# Side-chain edits in a minibinder against a Parcubacteria carbonic anhydrase

The target is a carbonic anhydrase from the Parcubacteria group.

Target sequence: MRYPLIEGVPDALVIHCADPRFQTAFRQFVREGLGVRMPMVLALPGVTSHFGMQAMLPKNWYALKVSIQTMTSRHDVARVILINHDDCKGYAKIAGHLGGLSKIGVAQKKHLHGLAEFVRKEFLPNAQFELYQAHIVGSEVEFEKIL

Starting binder: GMDILLKFLDVVKEKDPEKYKAAREYLKKQVEKMLDIPMNFSLDSPIEMHELMIEAYEEMIKNFADPDMGEIIKELEKEIEENKKNIEEFKAMQ

This is the structural model for those sequences.
Amino acid sequence: MRYPLIEGVPDALVIHCADPRFQTAFRQFVREGLGVRMPMVLALPGVTSHFGMQAMLPKNWYALKVSIQTMTSRHDVARVILINHDDCKGYAKIAGHLGGLSKIGVAQKKHLHGLAEFVRKEFLPNAQFELYQAHIVGSEVEFEKIL
Amino acid sequence: GMDILLKFLDVVKEKDPEKYKAAREYLKKQVEKMLDIPMNFSLDSPIEMHELMIEAYEEMIKNFADPDMGEIIKELEKEIEENKKNIEEFKAMQ
Repeated sequence: MRYPLIEGVPDALVIHCADPRFQTAFRQFVREGLGVRMPMVLALPGVTSHFGMQAMLPKNWYALKVSIQTMTSRHDVARVILINHDDCKGYAKIAGHLGGLSKIGVAQKKHLHGLAEFVRKEFLPNAQFELYQAHIVGSEVEFEKIL
Repeated sequence: GMDILLKFLDVVKEKDPEKYKAAREYLKKQVEKMLDIPMNFSLDSPIEMHELMIEAYEEMIKNFADPDMGEIIKELEKEIEENKKNIEEFKAMQ
């Protein structure tokens, strides 16, 4: 069985969590909702925490930074799309080790904005940035535009 | 990073459960301070994060380690030096 190879020029950089519960919804939203045909996708578990908690996660931060640098050095895309989601297991795991953490949701949103600005400043100053939050609604996912 | 602090907490938990609870509560408060740091366009935010981590490592050594924990203490001291180096690198980028 063979599957199509899609050739062309990437039209966006998409950064989101690797949580398997969301991958189908992310792909459909990006393709159908946002009209992106050929995204470069960077998916990492709890990805915004690698930026926002970089002093505690230095190896994860380094890997995130190098990945973005590599992807953006090859392609100068016009759109950057960052997607947070509810019930992020990466933040929950850190909180669990410490017996809970207050303000995780506020911090996650702040980390999303911080990561977006880092990408703008360091790699893609002329791109348009779009930030979304994916919400769990029963057995479905709904997207809220944040920026 | 956090992996070394969690390793430290596991050693303390084995030796003294009450000391472990106090160390974990201290670390929780340090992480909550880090979560409150603004994510602005300045390099001061990464520096402040690294300074809070240095404080955490120093507190673990000073108030939560026993003298027979020399190996993990050396690991914490290595983390302190790495954070100081990272702070100097961020300052040089300004």

Nothing here was measured: all structures and effects on binding are a model's predictions.

## Helices 1 and 2 near target Met56

M2R replaces the binder's Met2, which lies against target Met56 and shares a backbone hydrogen bond with it. The result is a large predicted loss, and the starting design remains the parent, the best design so far. The variant has no reliable placement on the target, probably because a charged side chain suits this nonpolar patch poorly.

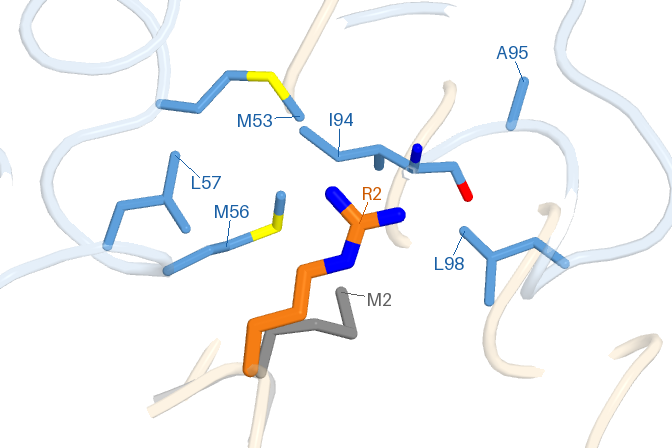
M2R overlaid on the parent complex near target Met56, Ile94 and Leu98, with the old side chain gray, the new one orange and target residues blue. Dashes in these pictures mark polar contacts in a single prediction; only those that persist from model to model count as bonds in the text.

L27F changes a helix 2 leucine that touches target Leu98. Predicted binding is stronger, and this variant becomes the parent. Phe27 reaches both Met56 and Leu98, so the larger ring likely fills the space between them better. The binder shifts: its Lys28 gains a hydrogen bond to the backbone of target Gly100, while its Arg24 leaves Leu98.

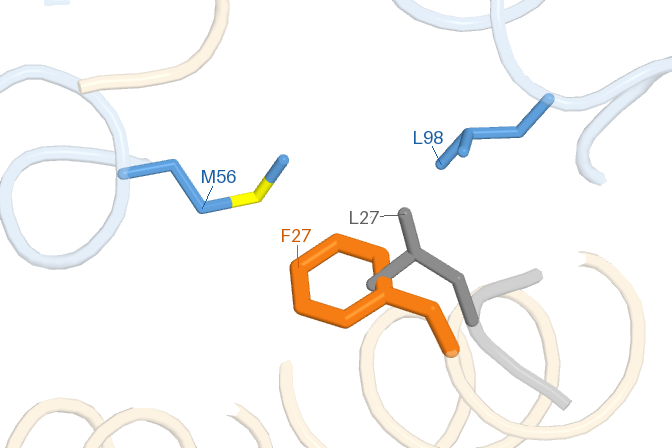
L27F with target Met56 and Leu98.

In M2I/E32V/M49A, the outgoing Met2 touches target Met56, His97 and Leu98. Glu32 rests on target Leu101 and hydrogen-bonds to the Ser102 backbone, while Met49 grazes target Gly52 and Ala55. The combination is predicted to weaken binding sharply and is dropped. No dependable complex emerges. Losing the Glu32 hydrogen bond may contribute, but the edits cannot be separated.

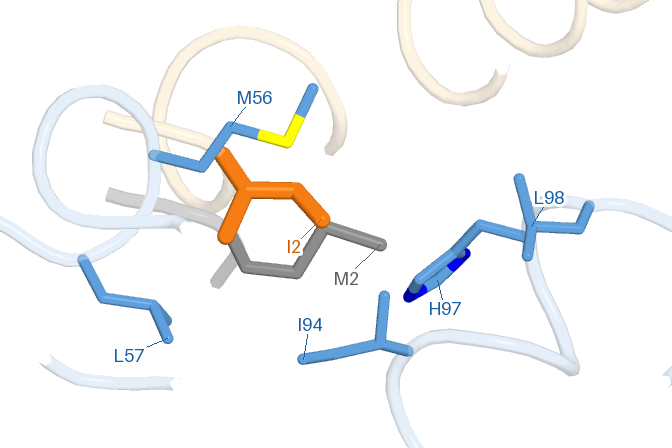
M2I with target Met56, Ile94, His97 and Leu98.

## The helical faces around target Gln54 and Leu98

M34K/H50N/M53F alters binder Met34, which contacts target Met53 and Met56, and two helix 3 residues: His50, on target Gln54 and Ala55, and Met53, on target Ala55 and Met56. The variant underperforms badly in silico, leaving the parent unchanged. Its docking is uncertain; a charge among methionines or a rigid ring beside Ala55 could be responsible.

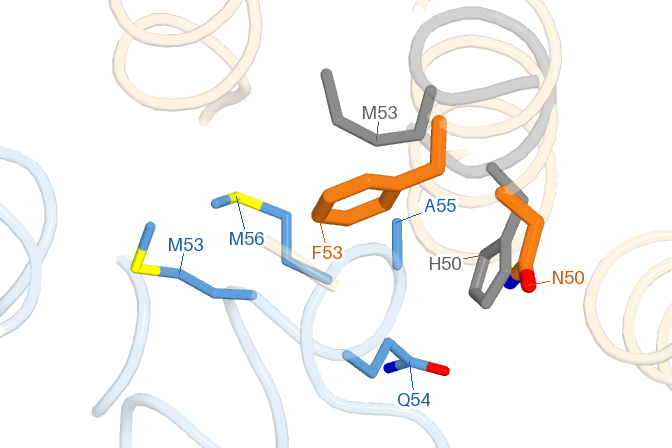
M53F and H50N overlaid on the parent complex at target Met53 through Met56.

K28R/V31F/F90E replaces Lys28, hydrogen-bonded to target Gly100; Val31, seated among target Met56, Leu98 and Leu101; and Phe90 of helix 4, against target Gln54 and Trp61. These edits are expected to reduce affinity and are not kept. Phe31 additionally reaches target Met53 and Ile94, but Arg28 trades the hydrogen bond for contact with Leu98, and Glu90 makes no lasting contact. Binder Met2 and Leu35 also lose some packing, so the bulkier ring may displace its neighbors.

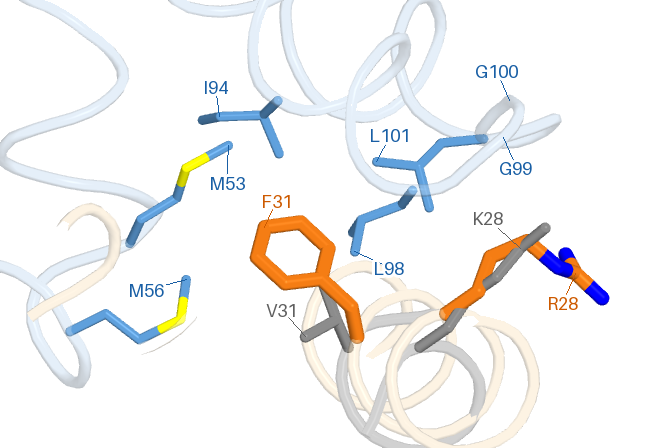
V31F and K28R with target Met56, Ile94, Leu98, Gly100 and Leu101.

## The end of helix 2

E32F/L35E/M53Q edits Glu32 at the target's Ser102 loop, binder Met53 beside target Ala55 and Met56, and Leu35. This leucine sits among target Met53, Leu101, Ile104 and Ala107, with its backbone hydrogen-bonded to Lys110. Predicted binding is far weaker, and the parent stands. The model cannot place the variant with confidence. A plausible cause is the swapped chemistry, with a carboxylate in a nonpolar pocket and a ring at a hydrogen-bonding site.

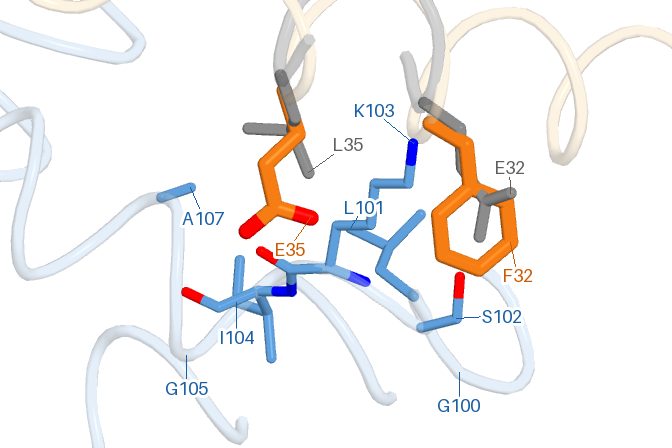
L35E and E32F overlaid on the parent complex near target Leu101, Ser102, Ile104 and Ala107.

L35D/S42D/Y57L changes the same leucine along with two lightly engaged residues, Ser42 near target Lys121 and Tyr57 near target Ala55 and Met56. It gives a predicted loss and is set aside. The binder docks differently, with Asp35 hydrogen-bonding to target Lys59 and Asn60, Asp42 brushing target Lys89, and Leu57 free. The move suggests that the original pocket does not accommodate an acid.

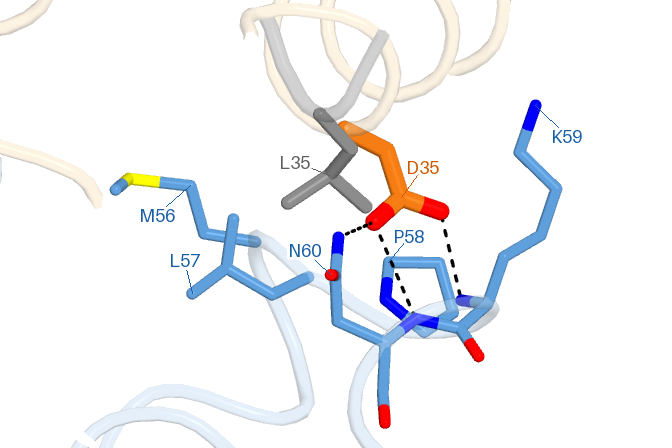
L35D with target Leu57, Pro58, Lys59 and Asn60, the parent binder overlaid on the variant's position.

L35M/I37E/F90Y combines another change to Leu35 with edits to Ile37, which skims target Lys110, and Phe90, on target Gln54 and Trp61. It is expected to reduce affinity greatly and is not carried forward. In a shifted complex, Met35 keeps target Leu101, Ile104 and Ala107 but loses Met53 and the Lys110 bond. Glu37 is unengaged, and Tyr90 only grazes target Tyr62. Poorer fit at either 35 or 90 could explain the result.

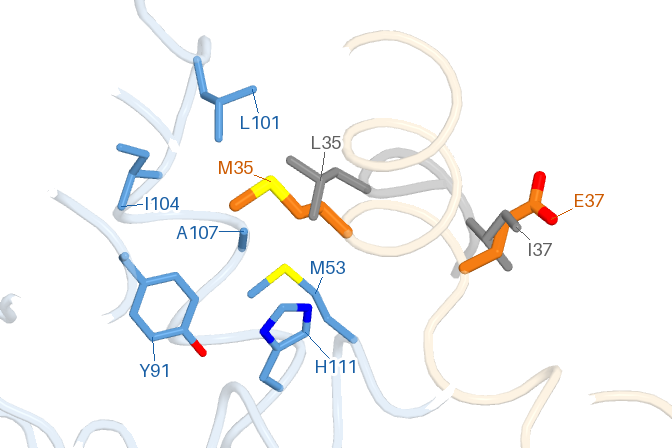
L35M and I37E with target Met53, Leu101, Ile104, Ala107 and His111.

L35V alone shortens the side chain that contacts target Met53, Leu101, Ile104 and Ala107. A large predicted loss follows, so Leu35 stays. No well-defined complex forms in the model. Valine is nonpolar but shorter and branched next to the backbone, which suggests that the pocket needs leucine's reach and shape as well.

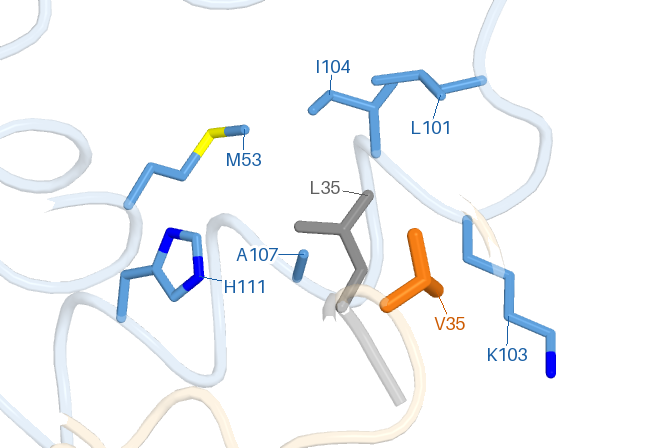
L35V overlaid on the parent complex near target Met53, Leu101, Ile104 and Ala107.

E32K reverses the charge of the residue that lies on target Leu101 and bonds to the Ser102 backbone. The edit is predicted to weaken binding severely and is discarded. The binder's position becomes uncertain. Lysine cannot accept a hydrogen bond from a backbone amide, and nearby target Lys103 may repel it.

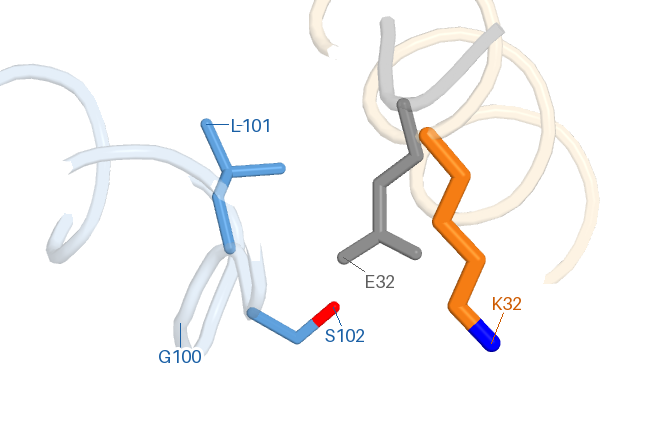
E32K overlaid on the parent complex at target Gly100, Leu101 and Ser102.

E32L puts a nonpolar side chain at that same Leu101 and Ser102 contact. It underperforms in silico, though less than lysine, and Glu32 is retained. Leu32 finds no stable partner, and the binder slides, moving its Met2 off target Met56, His97 and Leu98. Glutamate's hydrogen bond likely holds helix 2 in register, which packing alone cannot do.

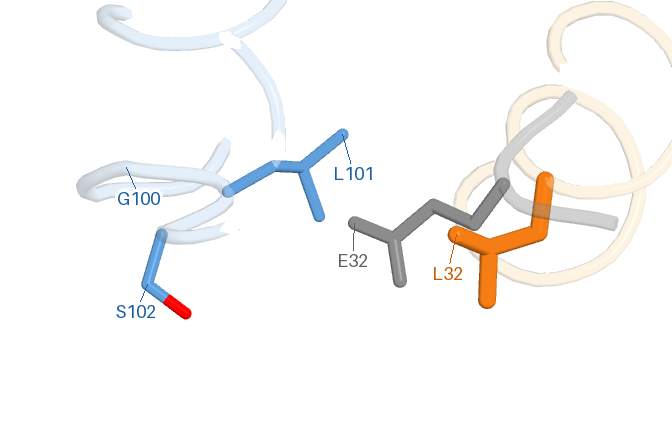
E32L with target Gly100, Leu101 and Ser102.

## The loop after helix 2 and the flanking contacts

I4V/L43P/A65G changes Ile4 and Ala65, neither in steady contact with the target, and Leu43, which starts helix 3 and brushes target Phe118 and Glu122. The outcome is a predicted gain, making this the new parent. None of the new side chains engages the target, although binder Phe41 now reaches target Lys121. Proline may stiffen the adjoining loop, but the contacts do not clearly explain the gain.

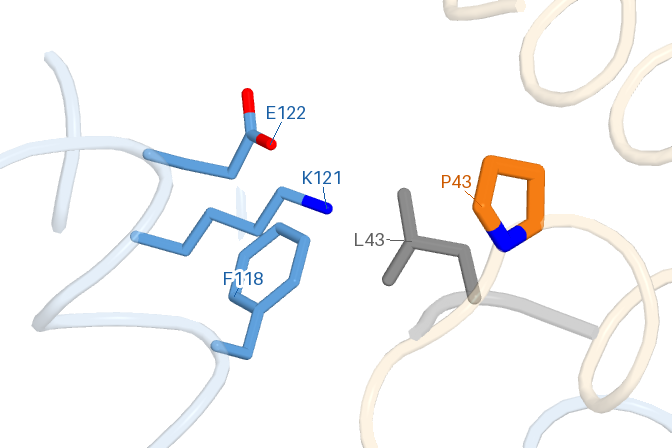
L43P with target Phe118, Lys121 and Glu122.

V31I/F41M/E89R edits Val31, among target Met56, Leu98 and Leu101; Phe41, against target Phe118, Lys121 and Glu122; and Glu89, salt-bridged to target Lys65. Predicted binding is weaker, and the parent is kept. Ile31 retains valine's partners, whereas Met41 disengages and Arg89 touches target Tyr62 instead. The lost loop packing and salt bridge are the likelier causes.

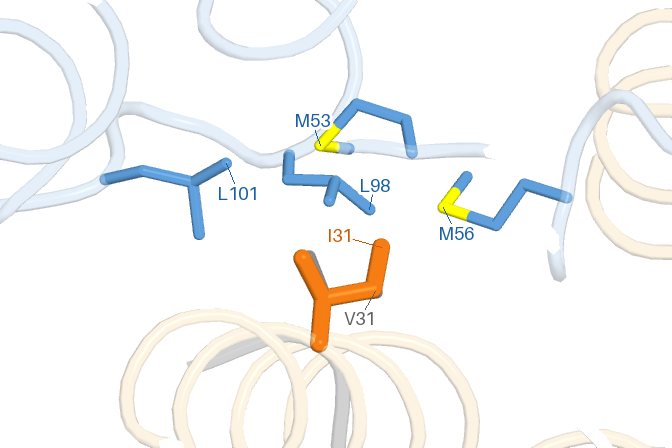
V31I with target Met53, Met56, Leu98 and Leu101.

M34Q/F41T/F90E puts polar residues in place of Met34, on target Met53 and Met56; Phe41, on the target's Phe118 patch; and Phe90, on target Gln54 and Trp61. The set is expected to reduce affinity and is not adopted. Gln34 and Glu90 keep only glancing contacts, and Thr41 has none that persist, consistent with less nonpolar surface being buried.

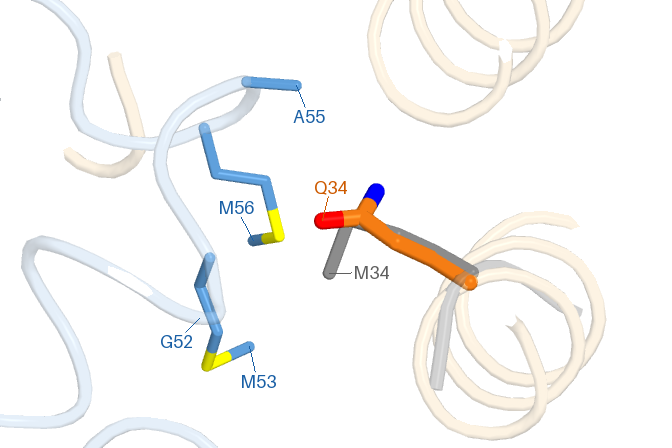
M34Q with target Gly52, Met53, Ala55 and Met56.

## The N-terminus and loop position 42

G1Q/M2L/S42I replaces Gly1, which grazes target Met56; Met2, against target Met56, His97 and Leu98; and Ser42, which has no steady partner in this parent. The variant strongly outperforms the parent in silico and replaces it. Gln1 lies along target Leu57 and Lys59, hydrogen-bonding to the Lys59 backbone and to Asn60. Leu2 stays on Met56 and forms the backbone hydrogen bond with it. Ile42 nestles against target Phe51, Glu117, Phe118 and Lys121, with its backbone bonded to Lys121. New anchors at both sites probably outweigh the contacts given up by binder Met39 and Phe41, though no single edit can be credited.

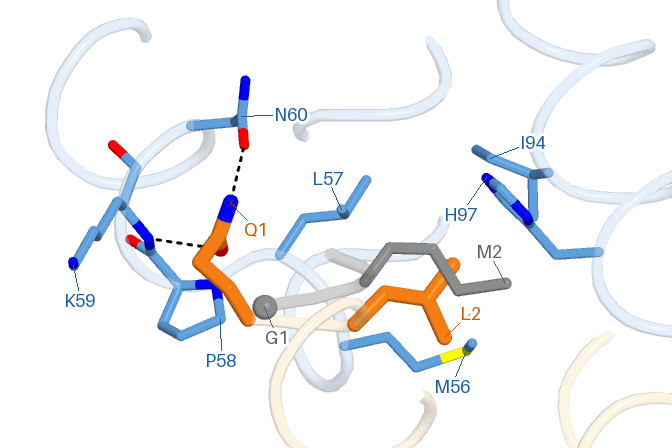
M2L and G1Q with target Met56, Leu57, Lys59 and Asn60.

## What the predictions favor

The best design overall carries G1Q/M2L/I4V/L27F/S42I/L43P/A65G. Its modelled interface is confident, and its predicted binding is far stronger than that of the starting design.

Final binder: QLDVLLKFLDVVKEKDPEKYKAAREYFKKQVEKMLDIPMNFIPDSPIEMHELMIEAYEEMIKNFGDPDMGEIIKELEKEIEENKKNIEEFKAMQ

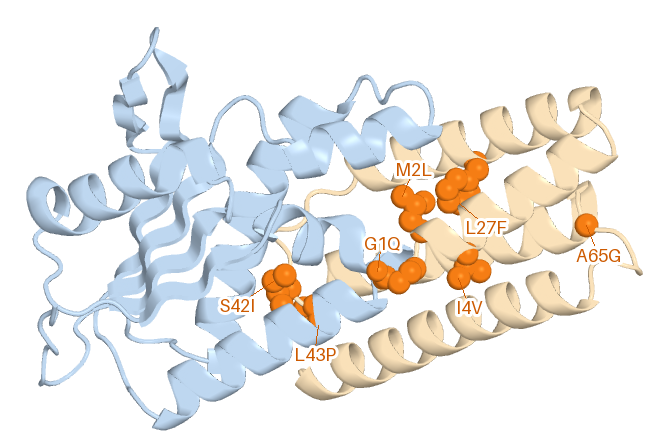
The final complex, with the target pale blue, the binder pale orange and side chains that differ from the start as orange spheres.

The predictions favor closely fitted nonpolar side chains over target Met53, Met56, Leu98 and Leu101, supplied by binder Leu2, Phe27, Val31, Met34 and Leu35. Single edits support phenylalanine over leucine at 27, leucine over valine at 35, and glutamate at 32 to hydrogen-bond with the target's Ser102 loop.

Evidence from combined edits is less direct. It favors a polar binder residue at 1 facing target Lys59 and Asn60, a nonpolar one at 42 against target Phe51 and Phe118, and keeping Glu89 opposite target Lys65 and Phe90 beside target Trp61.

The changes to avoid are charges in the nonpolar core, especially at binder positions 2 and 35, and a positive or nonpolar residue at 32. Variants that replace Met34, Phe41 or Phe90 with polar residues also fare worse in the model.